# A minibinder interface for a PemK/MazF family toxin

The target was a type II toxin-antitoxin system PemK/MazF family toxin from Acidimicrobiia.

Target sequence: MPSRRDRGENQTWLSGQTAGRSRPRVGGRVHGADDHRGTLVTLTPSQGEIWWAEAEDKRRPVLVVTRSDAVPVLTWITVAPVTRTIRQIPTEVPLGTDHGLPDECVASFDNLQPIRRSFLTQRVGELRIEELDEVCRALRALADC

Starting binder: MLSRETREEAKRMILQLQFLTSPKPLTEEIKKELDELVEAFIKNGKFSFKELIKEAIKLFRKN

Structure prediction before any mutation:
Amino acid sequence: MPSRRDRGENQTWLSGQTAGRSRPRVGGRVHGADDHRGTLVTLTPSQGEIWWAEAEDKRRPVLVVTRSDAVPVLTWITVAPVTRTIRQIPTEVPLGTDHGLPDECVASFDNLQPIRRSFLTQRVGELRIEELDEVCRALRALADC
Amino acid sequence: MLSRETREEAKRMILQLQFLTSPKPLTEEIKKELDELVEAFIKNGKFSFKELIKEAIKLFRKN
């Protein structure tokens, strides 16, 4: 059954979108010049990358689910949170040290979340090329197709 | 406060999942159903983002 946390998540997401307009960038690295001497690097997340996501005083790794071509033009993107709770079900994508994480874990598509693109602060790693189809597989498993 | 921009942003985010089902353009009927689905998600808060994604994919399959 859907939990009260799921309903609260919807309200938090909408509230965060309104409140985030004047907030400093997550990660705190904001230089006033766009063309600095290599001190400002803007990274655009891509599908299949794992990033630290920082919101509301907490930080967790997430797998980027949104198509790479769409990410730069969307304010909100879809991510799958990374968790050490491994259930070995089709809606999980296995992750581990090969992906820049400290232990075996999964990206959980049963807990997909919308997130502001700007809350992705630091790239942790990425799926290998041969693993990129895992995103589509897990989405189809979530939708029973 | 829910603006038109918030609704359009949610719809654009969901449309990125259409590639899972069919390449053909959405019919006007499916577009209307998608608009209603997104509105219910934003206004009512009655189902999770995961459930919104699942319902959207079902709509794309009907197309």

All structures and binding outcomes here were predicted by computation, not measured.

## The start of helix 3 and the ends of helix 1

For this binder, K50A in helix 3 was predicted to help binding. Lys50 had rested against target Asp110 and Leu142, whereas alanine kept Asp110 and exchanged Leu142 for Asn111 and Leu112. A methyl group probably fitted against this target loop more easily than a long side chain. The variant became the running best.

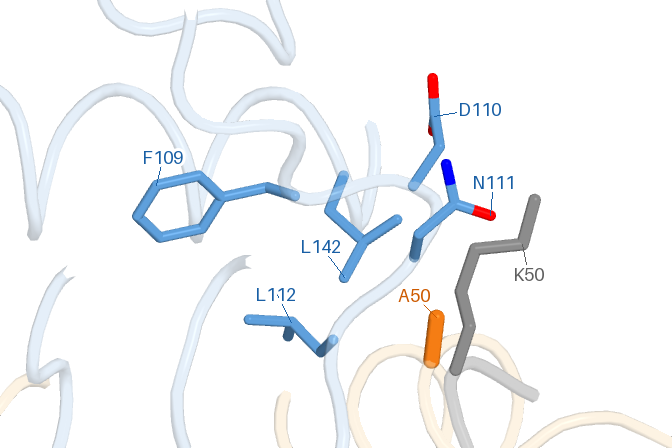
K50A beside target Asp110, Asn111, Leu112 and Leu142, with the old side chain gray, the new one orange and target residues blue. In every panel, a dashed line is a polar contact in that particular model; some don't hold up in repeat predictions, and the text doesn't count them.

Introduced into the running best, L20K in helix 1 produced a loss in predicted binding. Leucine had touched target Cys136 and Leu139, a nonpolar surface presumably ill suited to a charge. Lysine found no stable partner, and the binder shifted, bringing its Phe19 against target Leu139 and Arg140. Leu20 was retained.

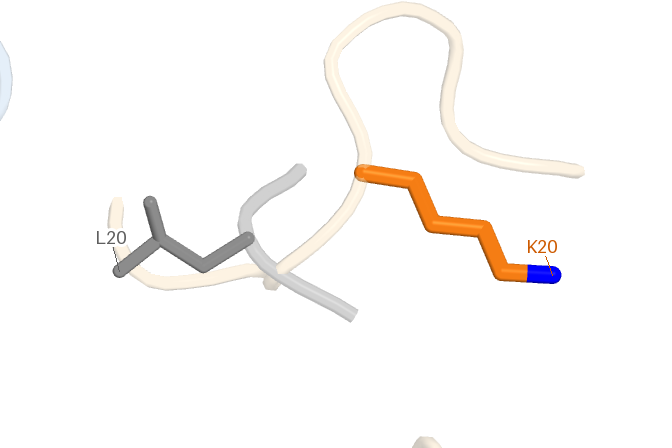
L20K, with the old binder laid onto the new pose and no target residue near enough to draw.

Relative to the running best, S3P gave an about equivalent predicted binder and was not kept. Neither serine nor proline, at the start of helix 1, engaged the target consistently.

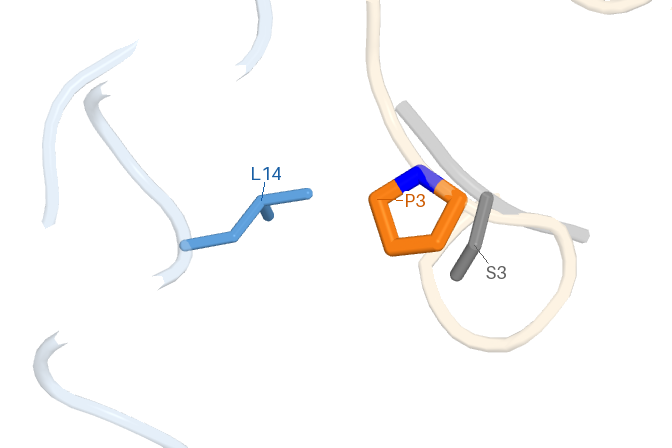
S3P near target Leu14, with the old binder laid onto the new pose.

## The contact faces of helices 1 and 3

The Q16Y/F49H variant was expected to bind far less avidly than the running best and was discarded. Binder Gln16 had hydrogen-bonded to target Arg67 and touched Ala70, while binder Phe49 had lain against target Thr78, Leu112, Gln113 and Pro114. The more polar histidine may have suited that patch poorly, but the variant could not be placed reliably, and neither substitution was isolated.

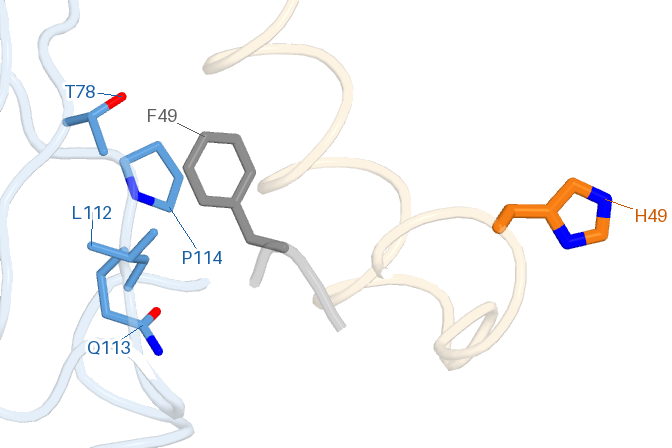
F49H laid onto the earlier pose, among target Thr78, Leu112, Gln113 and Pro114.

For this binder, A50Y was predicted to hinder binding severely. Alanine had fitted against target Asp110, Asn111 and Leu112, but tyrosine gave no dependable binding mode. Together with K50A, this suggested that the site had little room for a large side chain. Ala50 stayed.

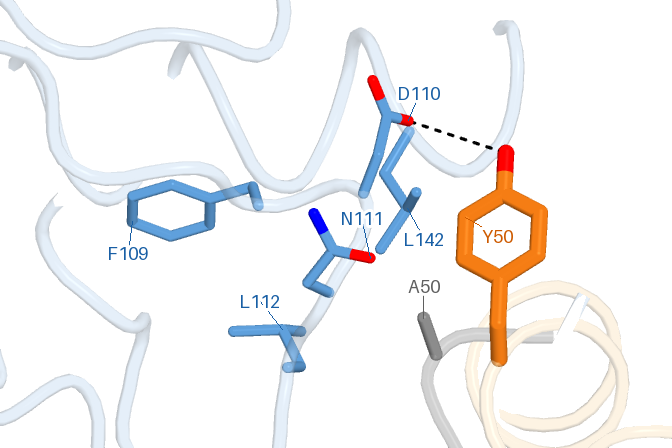
A50Y beside target Phe109, Asp110, Asn111, Leu112 and Leu142.

Introduced into the running best, F19I/F49M produced a large loss in computed binding and was dropped. It removed two aromatic rings, one against target Arg67 and the other on the patch around target Pro114. Those flat surfaces may have mattered, although the uncertain structure could not show which mattered more.

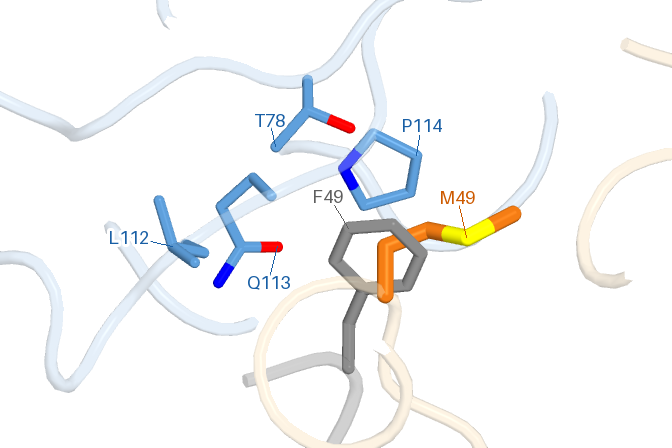
F49M laid onto the earlier pose, among target Thr78, Leu112, Gln113 and Pro114.

Relative to the running best, E9L/F49H made a far poorer predicted binder, which was set aside. Glu9 in helix 1 had both touched and hydrogen-bonded to target Trp76, a bond that a leucine side chain cannot make. No reliable pose emerged. The recurrence of F49H cast suspicion on the loss of binder Phe49 without clearing E9L.

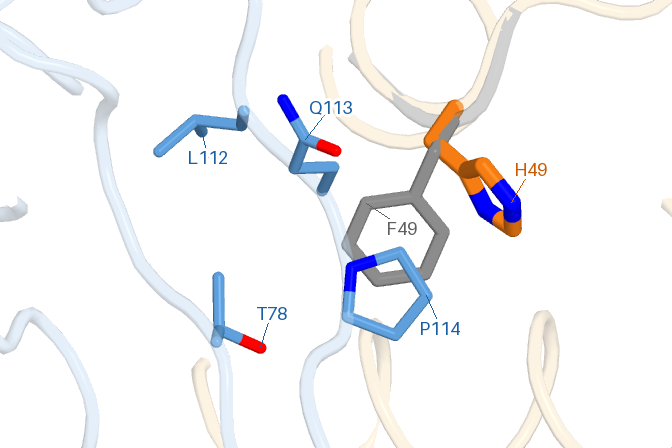
F49H beside target Thr78, Leu112, Gln113 and Pro114.

The F49W/A50K variant was expected to bind far less avidly than the running best and was not kept. Both side chains grew where helix 3 had met the target stretch from Asp110 to Pro114. Crowding was plausible, though the binder's position was unresolved.

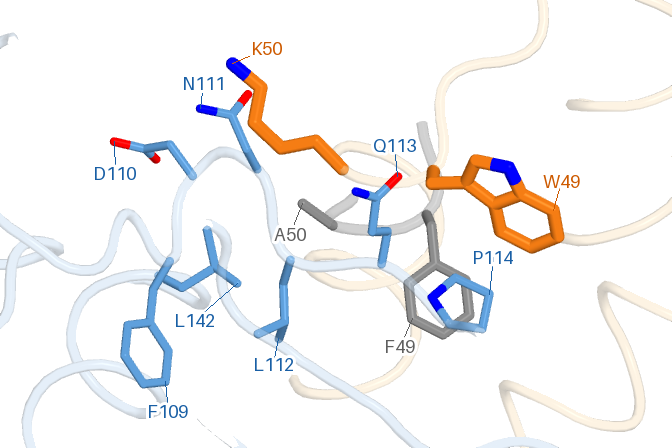
F49W/A50K beside target Phe109 through Pro114 and Leu142.

For this binder, E9D/Q16Y was predicted to hinder binding greatly. The shorter Asp9 lost target Trp76, and Tyr16 hydrogen-bonded to target Thr78 instead of Arg67. The binder shifted: its Leu20 reached target Thr66, and the backbone of its Ser22 and Lys24 bonded to Arg67, but its Met13 left target Trp76, Ile77 and Pro114. The new contacts apparently did not repay the lost nonpolar packing, and the pair was discarded.

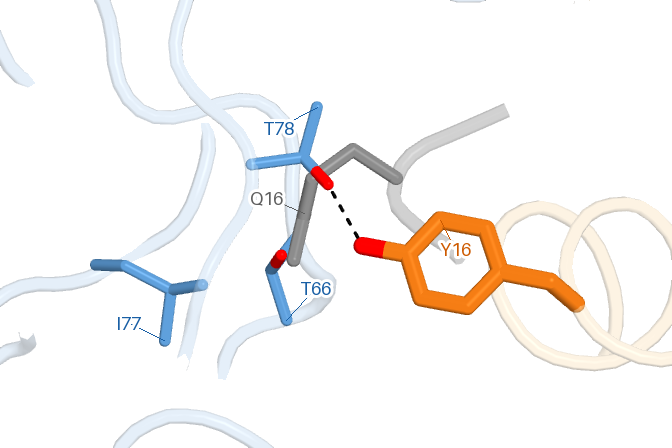
Q16Y near target Thr66, Ile77 and Thr78, with the old binder laid onto the new pose.

## Around the target's C-terminal helix

Introduced into the running best, I57Q/R61K produced a large loss in predicted binding and was rejected. In helix 3, Ile57 had covered target Leu139 and Ala143, and Arg61 had touched target Cys145. A polar amide probably matched that nonpolar surface badly, but no trustworthy pose emerged, and R61K may also have contributed.

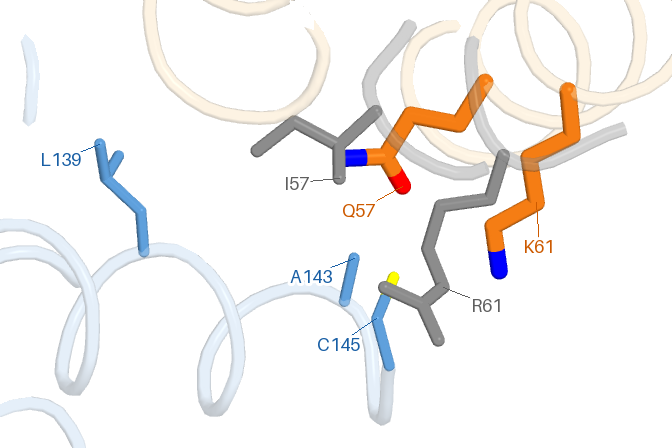
I57Q/R61K beside target Leu139, Ala143 and Cys145.

Relative to the running best, F19Q/T21L at the end of helix 1 made a better predicted binder. Gln19 replaced ring packing against target Arg67 with a hydrogen bond. Thr21 had lacked a stable partner, whereas Leu21 lay against target Cys136, Leu139 and Arg140 and bonded to Arg140 through its backbone. Elsewhere, binder Thr6, Ala10 and Met13 gained target Trp13, while binder Ala50 lost target Asp110. The polar pairing, the added nonpolar cover or both could have explained the gain. This variant became the running best.

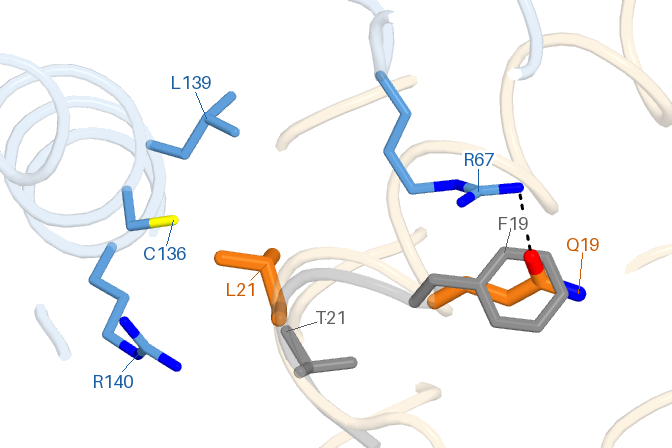
F19Q/T21L beside target Arg67, Cys136, Leu139 and Arg140.

## The target's strands and the middle of helix 1

The F49W variant was expected to bind far less avidly than the running best. Phenylalanine had fitted against target Thr78, Leu112, Gln113 and Pro114, and tryptophan alone was enough to leave the binder without a credible pose. The site therefore seemed to demand a particular size and shape as well as a ring. Phe49 stayed.

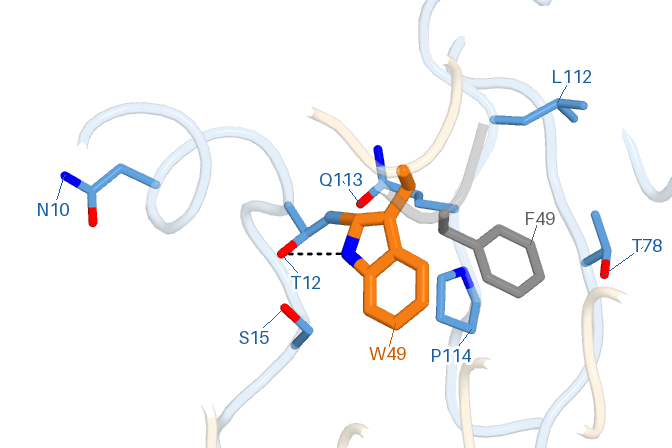
F49W among target Asn10, Thr12, Ser15, Thr78, Leu112, Gln113 and Pro114.

For this binder, K11R in helix 1 was predicted to hinder binding and was dropped. Neither side chain held a lasting target contact. Binder Arg12 gained a hydrogen bond to the backbone of target Val73, and binder Thr6 lost target Trp13, but these changes did not clearly explain the result.

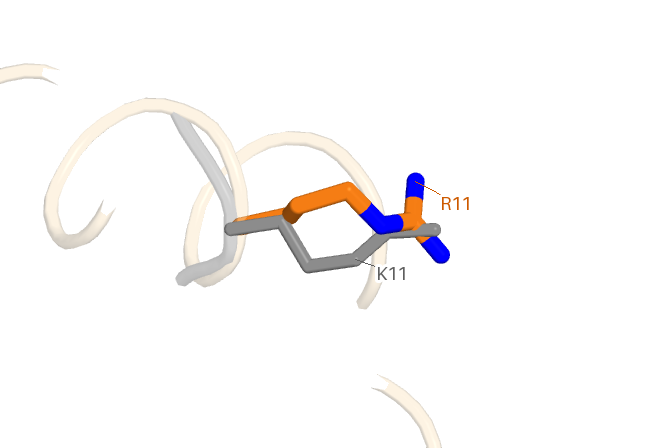
K11R, with no target residue near enough to draw.

Introduced into the running best, E9I/R12S produced a gain in predicted binding. Glu9 had touched only target Trp76, while Ile9 reached both Trp76 and Pro114, plausibly a better match for their rings. Arg12 had leaned on target Leu74, whereas the small Ser12 only grazed Leu74 and Trp76. Binder Gln16 gained packing and a hydrogen bond with target Thr66, and binder Met13 reached target Gln113, although binder Thr6, Ala10 and Met13 lost target Trp13. Neither substitution could be credited alone, and both entered the running best.

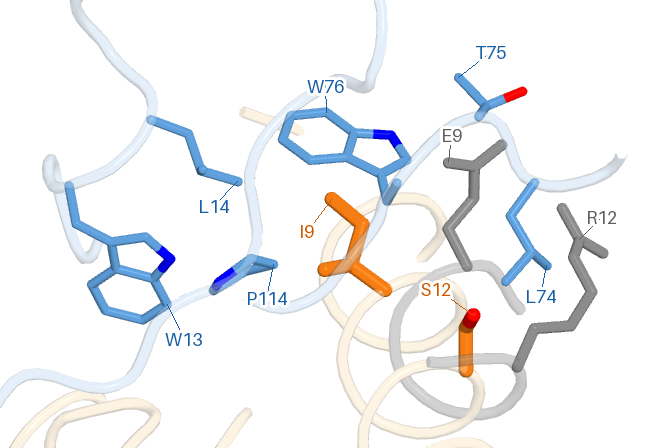
E9I/R12S near target Trp13, Leu74, Trp76 and Pro114.

## The flanks of the interface

Relative to the running best, S3P/K46I gave an about equivalent predicted binder and was not adopted. Neither position, in helix 1 and the loop before helix 3 respectively, engaged the target steadily before or after. The pose shifted and binder Leu17 lost target Thr78, with no evident net cost.

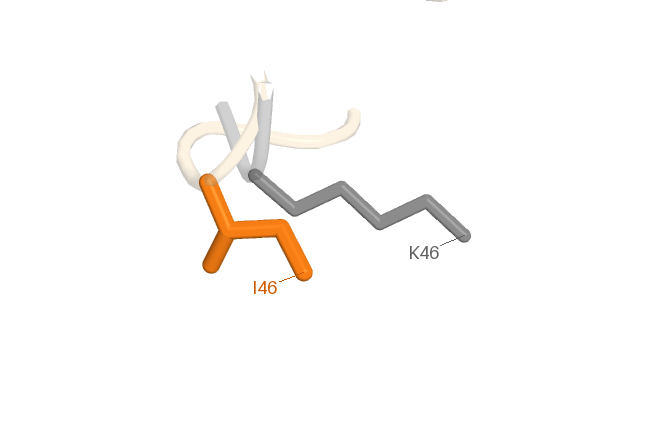
K46I, with the old binder laid onto the new pose and no target residue near enough to draw.

The K11R/K58R variant was expected to bind about as well as the running best. Lys58 in helix 3 had only brushed target Ala143, whereas Arg58 formed a salt bridge with target Asp144. Binder Arg11 still had no stable partner, and binder Leu20 gained target Arg67. The bridge may have offset a cost of K11R, but K58R was never tried alone. Neither was kept.

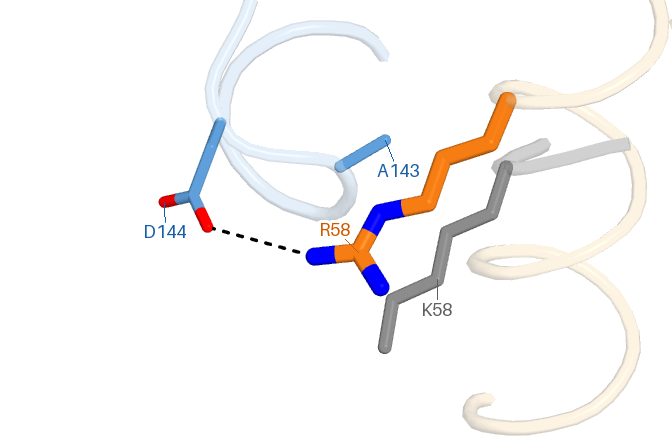
K58R beside target Ala143 and Asp144.

For this binder, L20P was predicted to hinder binding severely. Leucine's contact with target Val65 disappeared. Binder Leu17 also lost target Thr78, and binder Ala50 lost its packing and backbone hydrogen bond with target Leu112, although binder Ile53 gained target Leu142. Proline lacks the amide hydrogen used in helical bonding, so it may have distorted helix 1 as well as removing a nonpolar contact. Leu20 was retained.

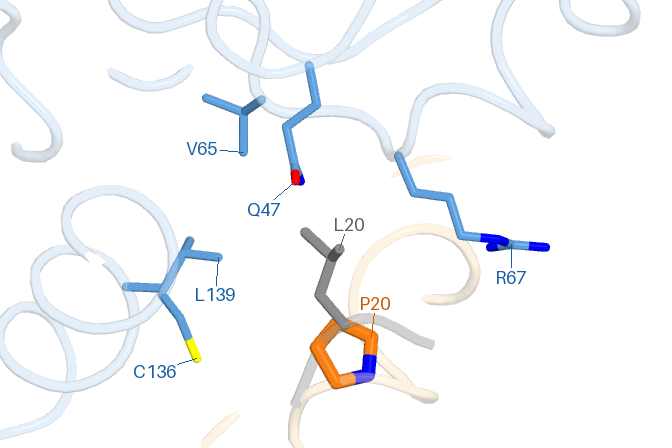
L20P near target Gln47, Val65, Arg67, Cys136 and Leu139.

## The whole interface

The best design combined K50A, F19Q/T21L and E9I/R12S. It was predicted to bind far better than the starting binder, with a confidently modelled interface.

Final binder: MLSRETREIAKSMILQLQQLLSPKPLTEEIKKELDELVEAFIKNGKFSFAELIKEAIKLFRKN

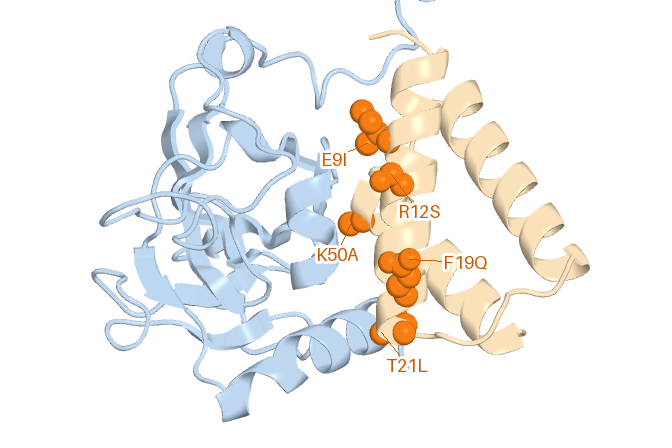
The final complex, with the target pale blue, the binder pale orange and side chains that differ from the start as orange spheres.

On binder helix 1, the predictions favored nonpolar side chains: Ile9 and Met13 on the target strands around Pro114, Leu20 on target Val65, and Leu17 and Leu21 around target Leu139. Among them sat hydrogen-bonding amides, with Gln16 reaching target Thr66, Thr78 and the Trp76 backbone, and Gln19 reaching target Arg67.

On binder helix 3, they favored phenylalanine at position 49 against target Pro114, a small residue at 50 where the backbone bonded to target Leu112, and nonpolar Ile53 and Ile57 against target Leu112 and Ala143.

They disfavored bulk at binder position 50, tryptophan at 49, lysine or proline at 20, and K11R alone. Replacing binder Gln16 or Ile57, or putting histidine or methionine at 49, also appeared risky, though that evidence came only from paired substitutions.